Q: The target is a DUF982 domain-containing protein from Shinella, or possibly one domain of it: MHSNSFQPEELTAVKAVYDDIVAQDWFDQTEEARLSFARYLIDTYSISAITSERFRKIVECSARTHYSRKR

The starting minibinder is: MSEEELEGLSEEEIEEKIEEVVKKVLPKVKKRFKKIGYSDEDIENTLFEFALYYIKGQMDLLEKRFAKFAKNYSGEHAEAAKEALKAIKRAFRQ

Computed backbone of the complex, before any changes:
């Protein structure tokens, strides 16, 4: 299911952030975590529509805090 | 400044207002967040995210997400988040 509120270039930018963060070795690779994080990115981008640098900093912080693998 | 008065602002102006609020709130909560292991940058980004959800009227979504995470965190973490949200709401009303 795709967000139909996004322009193609916006989807590309959000997906690039998703791919980069999910590729980190500390990211929780369970399907649940990946899907939850994708939803989180879509929700946060939808409400913010702010500069990509600020968006990236916010969601990366959230990813490290809430979506990291436990040891 | 009221939340209705913010509707006339561009997204850039809203971001600047959020940054002002974050700068005002940061010293009030920094000690508690540092105690639970947050870096300075992580505190700032957390406050920015909280303020963003508040100014956009999406606090229910933020609180639902945070409540899920709070089940896995210490009471000190939950207290820090509550303190930060209270401070942010207060700063927007001034």
């Amino acid at each position: 299911m795709h967000s139909n509120s996004f322009q193609p270039e916006e989807l590309t930018a959000v997906k690039a952030v998703y791919d980069d963060i999910v590729a980190q070795d500390w990211f929780d690779q369970t399907e649940e975590a990946r899907l939850s994080f994708a939803r989180y990115l879509i929700d946060t981008y939808s409400i913010s529509a702010i500069t990509s640098e600020r968006f990236r900093k916010i969601v990366e912080c959230s990813a490290r805090t809430h979506y990291s693998r436990k040891r | 400044m009221s939340e209705e008065e913010l509707e006339g602002l561009s997204e850039e102006e809203i971001e600047e207002k959020i940054e002002e609020v974050v700068k005002k709130v940061l010293p009030k909560v920094k000690k508690r967040f540092k105690k639970i292991g947050y870096s300075d940058e992580d505190i700032e980004n957390t406050l920015f995210e909280f303020a963003l959800y508040y100014i956009k009227g999406q606090m229910d979504l933020l609180e639902k997400r945070f409540a899920k995470f709070a089940k896995n965190y210490s009471g000190e973490h939950a207290e820090a988040a509550k303190e930060a949200l209270k401070a942010i709401k207060r700063a927007f009303r001034q």

Where do they meet?

A: On a mostly helical face of the target, roughly Y40 to Y67, including a loop at A49, I50 and T51. The binder's second and third helices supply most contacts, and its first reaches I50 and R54. All structures and binding effects here are computed, not measured.

Q: Is E15R/F69E likely to hurt the interaction?

A: Yes, it likely does. At the start, binder E15 in helix 1 rests against target I50, and F69 in helix 3 against target H66 and Y67. The mutant cannot be placed reliably, so its contacts are unknown. Reversing a charge and replacing a ring with an acid could each be costly.

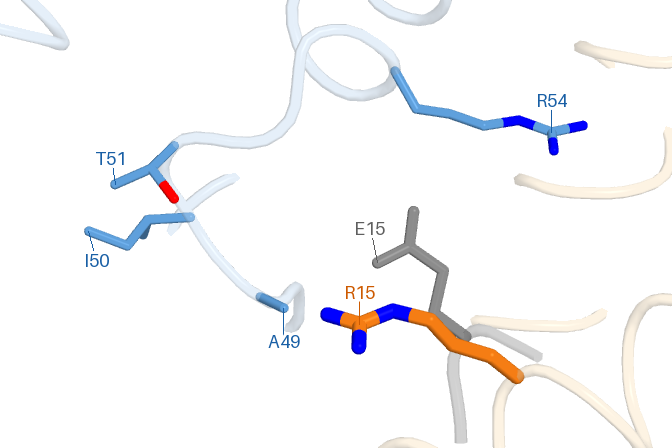
E15R near target A49, I50, T51 and R54, with the old side chain gray, the new one orange and target residues blue. Only one of the repeated predictions is pictured each time, with dashes for its possible hydrogen bonds; only those that persist from model to model count as bonds in the text.

Q: True or false: E11K/F69W makes a weaker binder.

A: False, it is predicted to be far stronger. Binder E11 only grazes the target loop, whereas K11 lies along A49, I50 and T51. W69 keeps the contacts with target H66 and Y67, reaches Y40 and hydrogen-bonds to Y67. Tryptophan's larger ring and NH donor plausibly suit this aromatic patch, though either mutation could contribute. This mutant becomes the baseline.

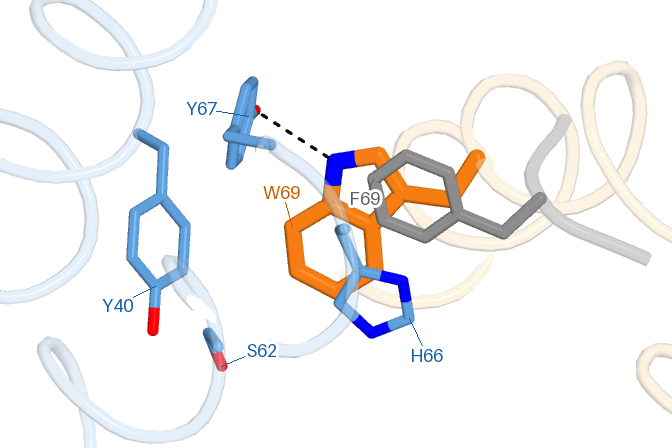
F69W beside target Y40, S62, H66 and Y67.

Q: Suppose I introduce K11E/A87S. What happens to binding?

A: Predicted binding decreases. Back as glutamate, binder residue 11 touches only target A49, and binder E12 and E15 lose contacts with target T51. Residue 87, in helix 4, stays off the interface. That suggests lysine helps seat helix 1, although A87S could act through the fold.

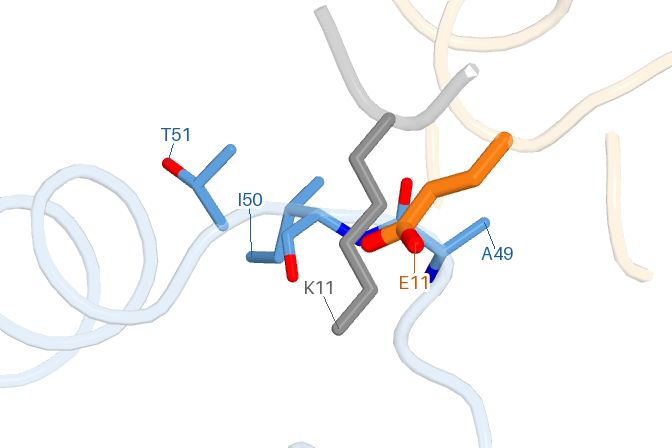
K11E beside target A49, I50 and T51.

Q: Is E15L/L52M something I'd regret ordering?

A: Probably; modelled binding gets worse. In the baseline, binder E15 hydrogen-bonds to target T51, including its backbone. Leucine cannot, and merely brushes A49. In helix 2, M52 meets target I47 and S48 where L52 met I50. Helix 1 loses loop contacts, perhaps for want of its polar anchor.

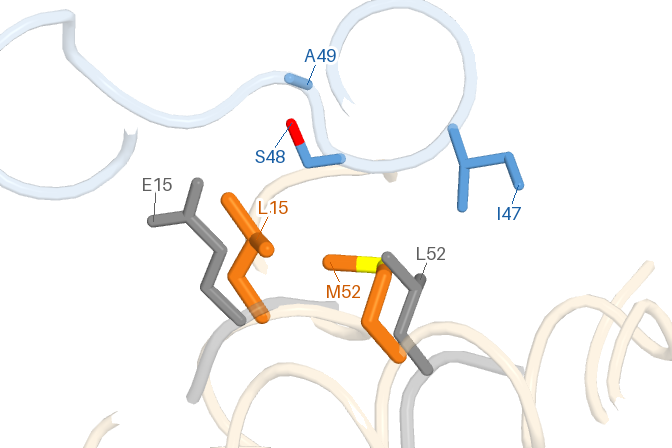
E15L/L52M near target I47, S48 and A49, with the old binder laid onto the new pose.

Q: Does F48H/L52H help or hurt?

A: It hurts badly, in the predictions. Binder F48, in helix 2, nestles among target I50, R54 and I58. H48 hydrogen-bonds to R54 but leaves both isoleucines, while H52 touches target S48 and I50. Binder K11 also comes off the loop. Polar rings seem a poor trade on this greasy surface.

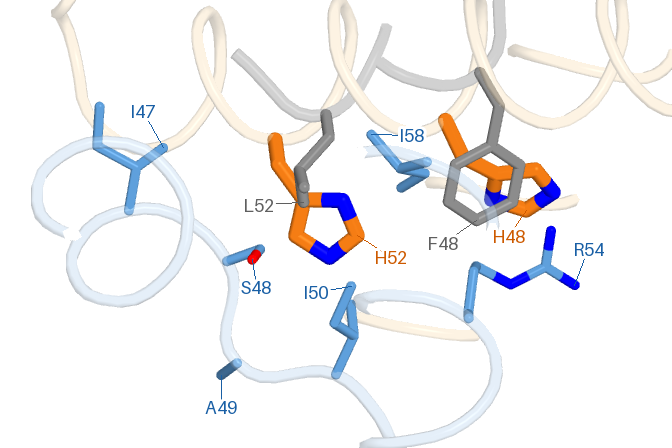
F48H/L52H among target I47, S48, A49, I50, R54 and I58.

Q: Does E49P/L52M reduce binding?

A: Yes, expected binding falls sharply. Binder E49, in helix 2, hydrogen-bonds to target Y40 and S62; proline keeps only a contact with I58 and may distort the helix. M52 spreads over target I47, S48 and I50. The proline is the likelier culprit, but L52M is never seen alone.

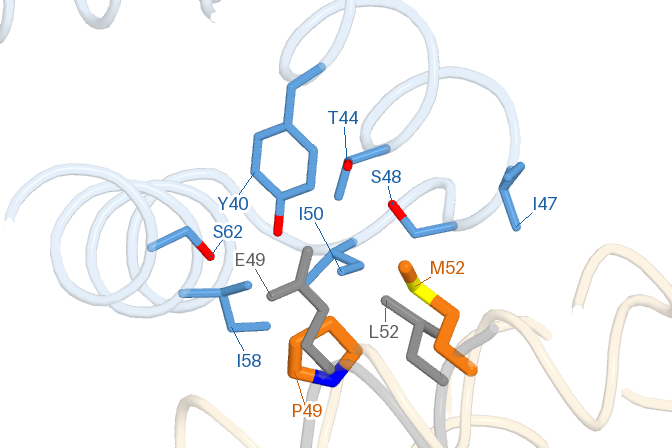
E49P/L52M among target Y40, T44, I47, I50, I58 and S62.

Q: Would L52Y/L61F harm the interaction?

A: Yes, it likely would. Binder Y52 keeps target I50, adds I47 and A49, and hydrogen-bonds to the backbone of S48 and A49. F61, in helix 3, touches target D43 just as leucine does. The added contacts don't explain the decline.

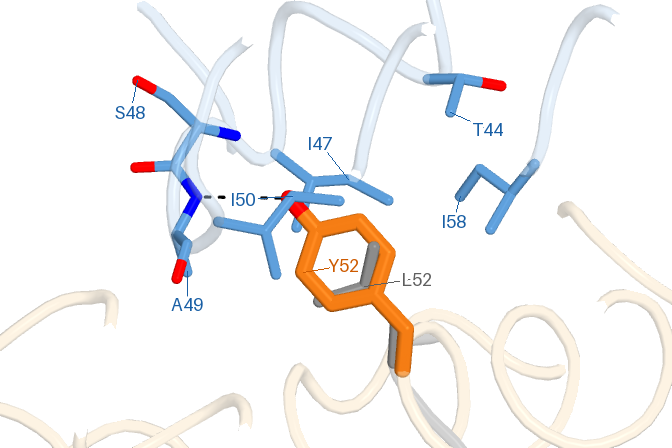
L52Y near target I47, S48, A49 and I50.

Q: True or false: F48Y/Y53F weakens binding.

A: True, it is modelled as much weaker. Binder Y48 keeps target R54 and I58 but loses I50. F53, in helix 2, still covers target T44 and I47 but lacks the hydroxyl that bonds to T44. The mutant may both add a hydroxyl where it fits poorly and remove a useful one.

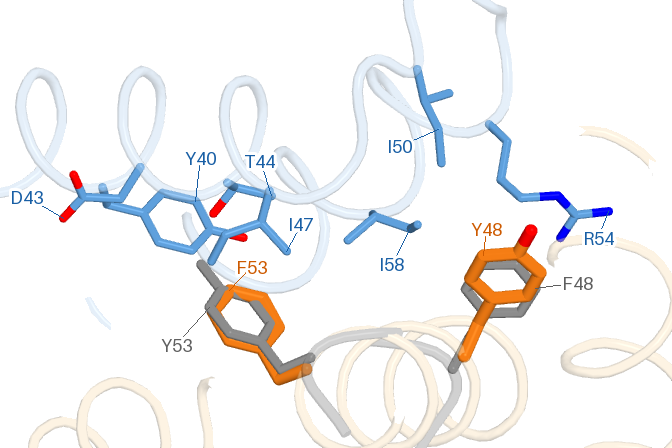
F48Y/Y53F near target T44, I47, I50, R54 and I58.

Q: What happens to binding with L9E/Y53E?

A: It is predicted to drop steeply, and no dependable binding geometry emerges. Binder L9 sits in a loop off the interface, whereas Y53 lies against target T44 and I47. Glutamate there would remove the ring and bring a charge near target D43, a plausible but unproven cause.

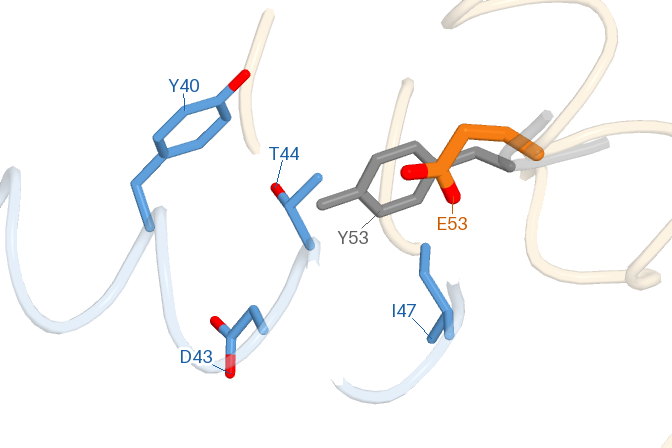
Y53E near target Y40, D43, T44 and I47.

Q: Would I regret ordering K68E/A81H?

A: No, it improves predicted binding. Binder residue 68, in helix 3, only skims target S36 as either lysine or glutamate. In helix 4, A81 has no lasting contact, but H81 reaches target H66. That ring contact may explain the gain, though the charge reversal could matter too. Both mutations join the baseline.

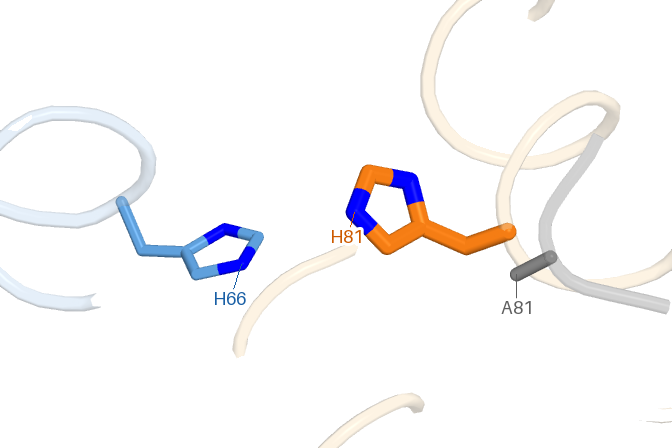
A81H beside target H66.

Q: Does R90E help or hurt?

A: Neither, as modelled. Binder residue 90, in helix 4, stays clear of the target with either charge, which probably explains the indifference. The baseline keeps R90.

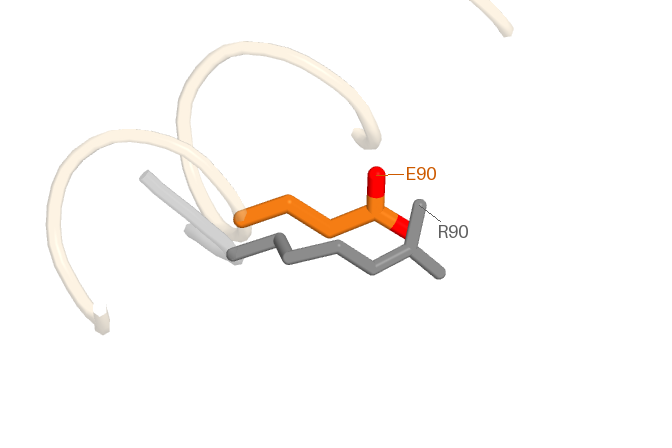
R90E, with no target residue close enough to be drawn.

Q: Does F48Y/L61D reduce binding?

A: Yes, predicted binding is greatly reduced. Binder Y48 again loses target I50, and helix 1 gives up contacts with target T51. D61 leaves target D43 and hydrogen-bonds to target H2 instead. Repulsion between the aspartates may compound a poorer fit at binder position 48.

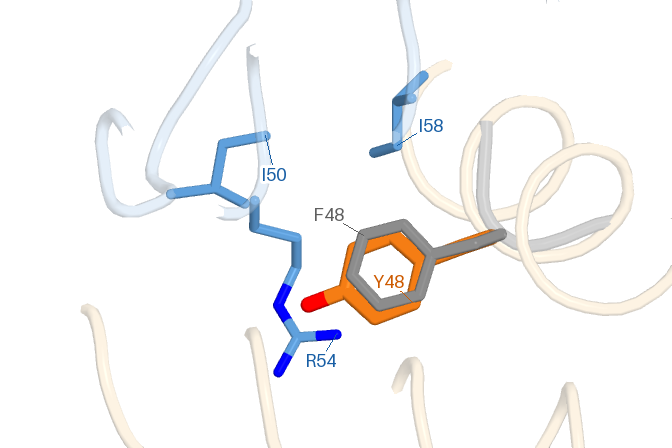
F48Y beside target I50, R54 and I58.

Q: Is Y73F likely to hurt?

A: No, the interaction probably stays about the same. Binder Y73, in the loop after helix 3, hydrogen-bonds to the backbone of target T65 and H66. Phenylalanine loses those bonds but still leans on H66, so the hydroxyl looks dispensable here. The baseline retains Y73.

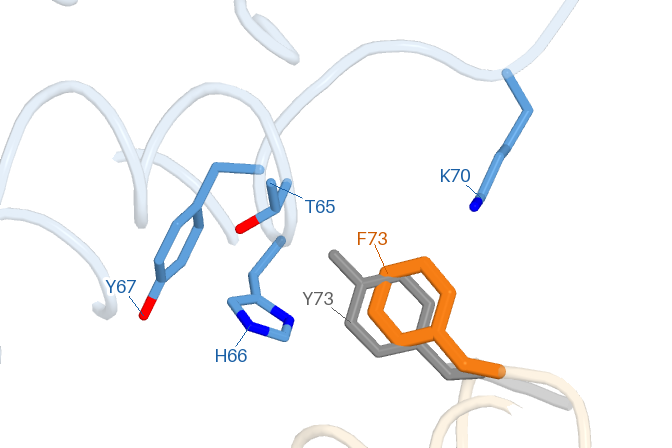
Y73F near target T65, H66, Y67 and K70.

Q: True or false: I14V/F48H makes a weaker binder.

A: True, it is expected to be weaker. Shortening binder I14, in helix 1, removes a faint contact with target A49. H48 touches only target I58, losing I50 and R54. Every replacement of F48 gives up I50, suggesting that contact matters, though each comes with a second mutation.

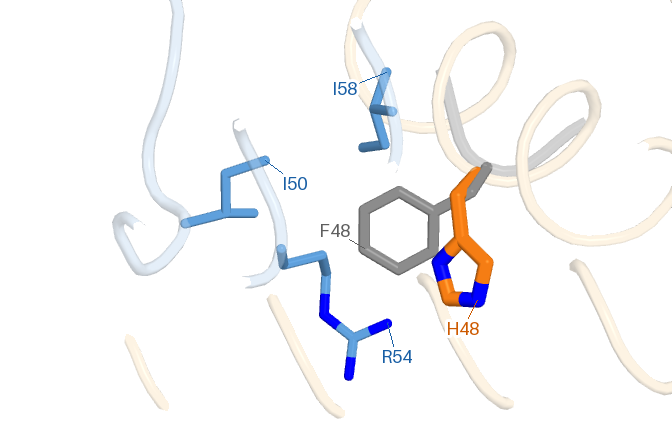
F48H beside target I50, R54 and I58.

Q: If I introduce R65I, what happens?

A: Computed binding increases. Binder R65, in helix 3, touches target Y40 and forms a salt bridge with D43. Isoleucine gives up the bridge but stays against Y40, and binder W69 gains contact with target S62. A compact hydrophobic side chain may suit the tyrosine ring better than flexible arginine does. I65 enters the baseline.

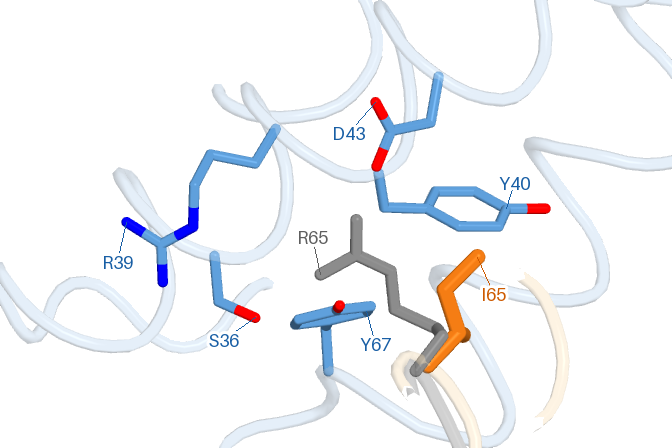
R65I near target R39, Y40, D43 and Y67.

Q: Is E49W an order I'd regret?

A: Probably; predicted binding gets worse. Binder W49 hydrogen-bonds to target Y40 and T44, but loses glutamate's bond to S62 and its contact with I58. New polar contacts elsewhere don't compensate. Glutamate seems better shaped to span Y40 and S62.

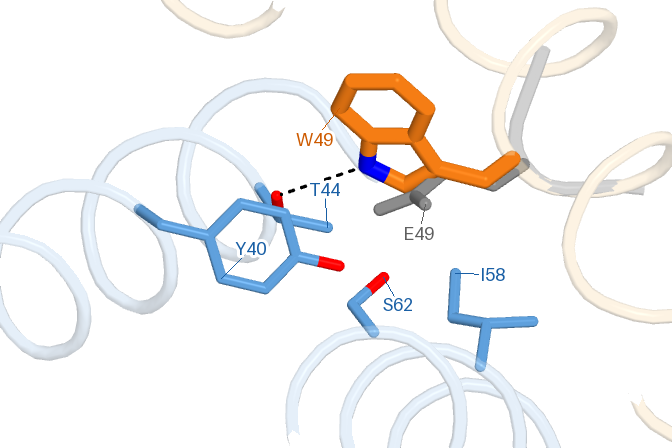
E49W among target Y40, T44, I58 and S62.

Q: Does W69S help or hurt?

A: It is predicted to hurt a great deal. Serine hydrogen-bonds to target H66 but cannot cover Y40, S62 and Y67 as tryptophan does, and binder H81 loses its contact with target H66. As a lone mutation, it is direct evidence that the predictions depend on this large ring.

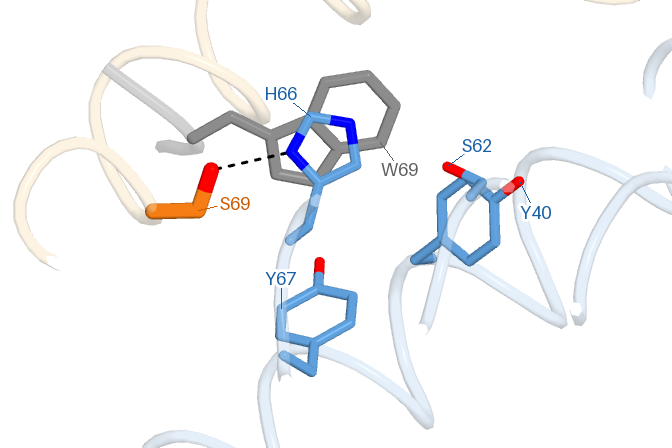
W69S beside target Y40, S62, H66 and Y67.

Q: Does W69F/Y73F reduce binding?

A: Yes, modelled binding falls heavily, and the mutant's placement is uncertain. Phenylalanines cannot make binder W69's hydrogen bond to target Y67, or Y73's bonds to the target backbone at T65 to Y67. Y73F alone is neutral on an earlier baseline, so suspicion falls on W69F or the combination.

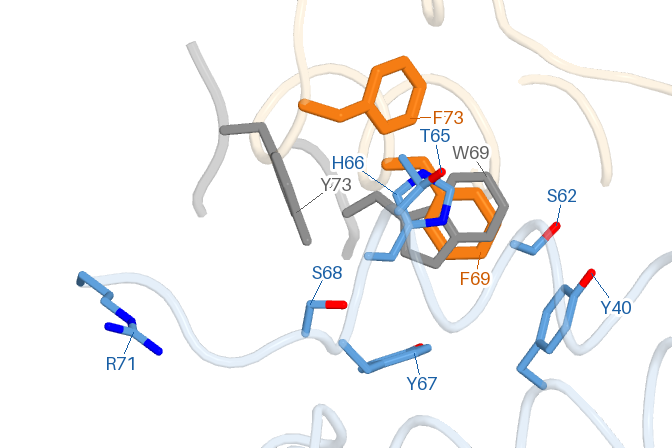
W69F/Y73F near target Y40, S62, T65, H66 and Y67.

Q: Which design is best overall?

A: The one carrying E11K/R65I/K68E/F69W/A81H, predicted to bind far better than the start, with a confidently modelled interface: MSEEELEGLSKEEIEEKIEEVVKKVLPKVKKRFKKIGYSDEDIENTLFEFALYYIKGQMDLLEKIFAEWAKNYSGEHAEAHKEALKAIKRAFRQ

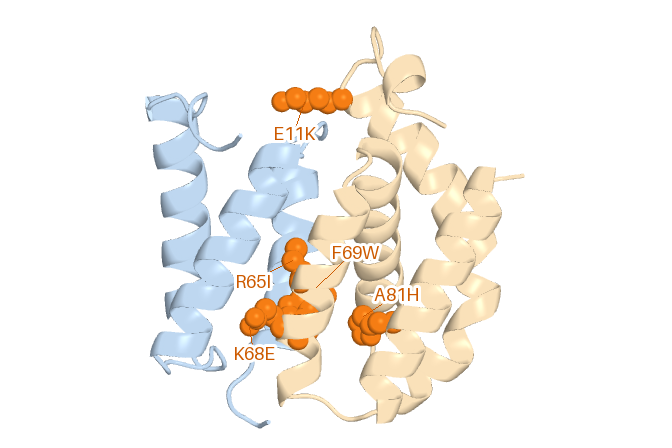
The final complex, with the target pale blue, the binder pale orange and side chains that differ from the start as orange spheres.

Q: What does this target want from a binder?

A: Around target Y40, H66 and Y67, the predictions favor tryptophan at binder position 69, flanked by isoleucine at 65 and probably histidine at 81. In the middle, they favor binder E49 bonding to target Y40 and S62. Paired mutants also point to hydrophobic F48 and L52 against the target's isoleucines, Y53 bonding to target T44, and K11 and E15 along the target loop at A49 to T51.

They disfavor shrinking the binder's residue 69 or putting proline or tryptophan at 49 and, less certainly, polar rings at 48 or acids at 53 and 61. The charge at binder position 90 and the hydroxyl at 73 matter little on their own. An extra hydrogen bond or salt bridge is no guarantee of better predicted binding; here a close hydrophobic fit often seems to count for more.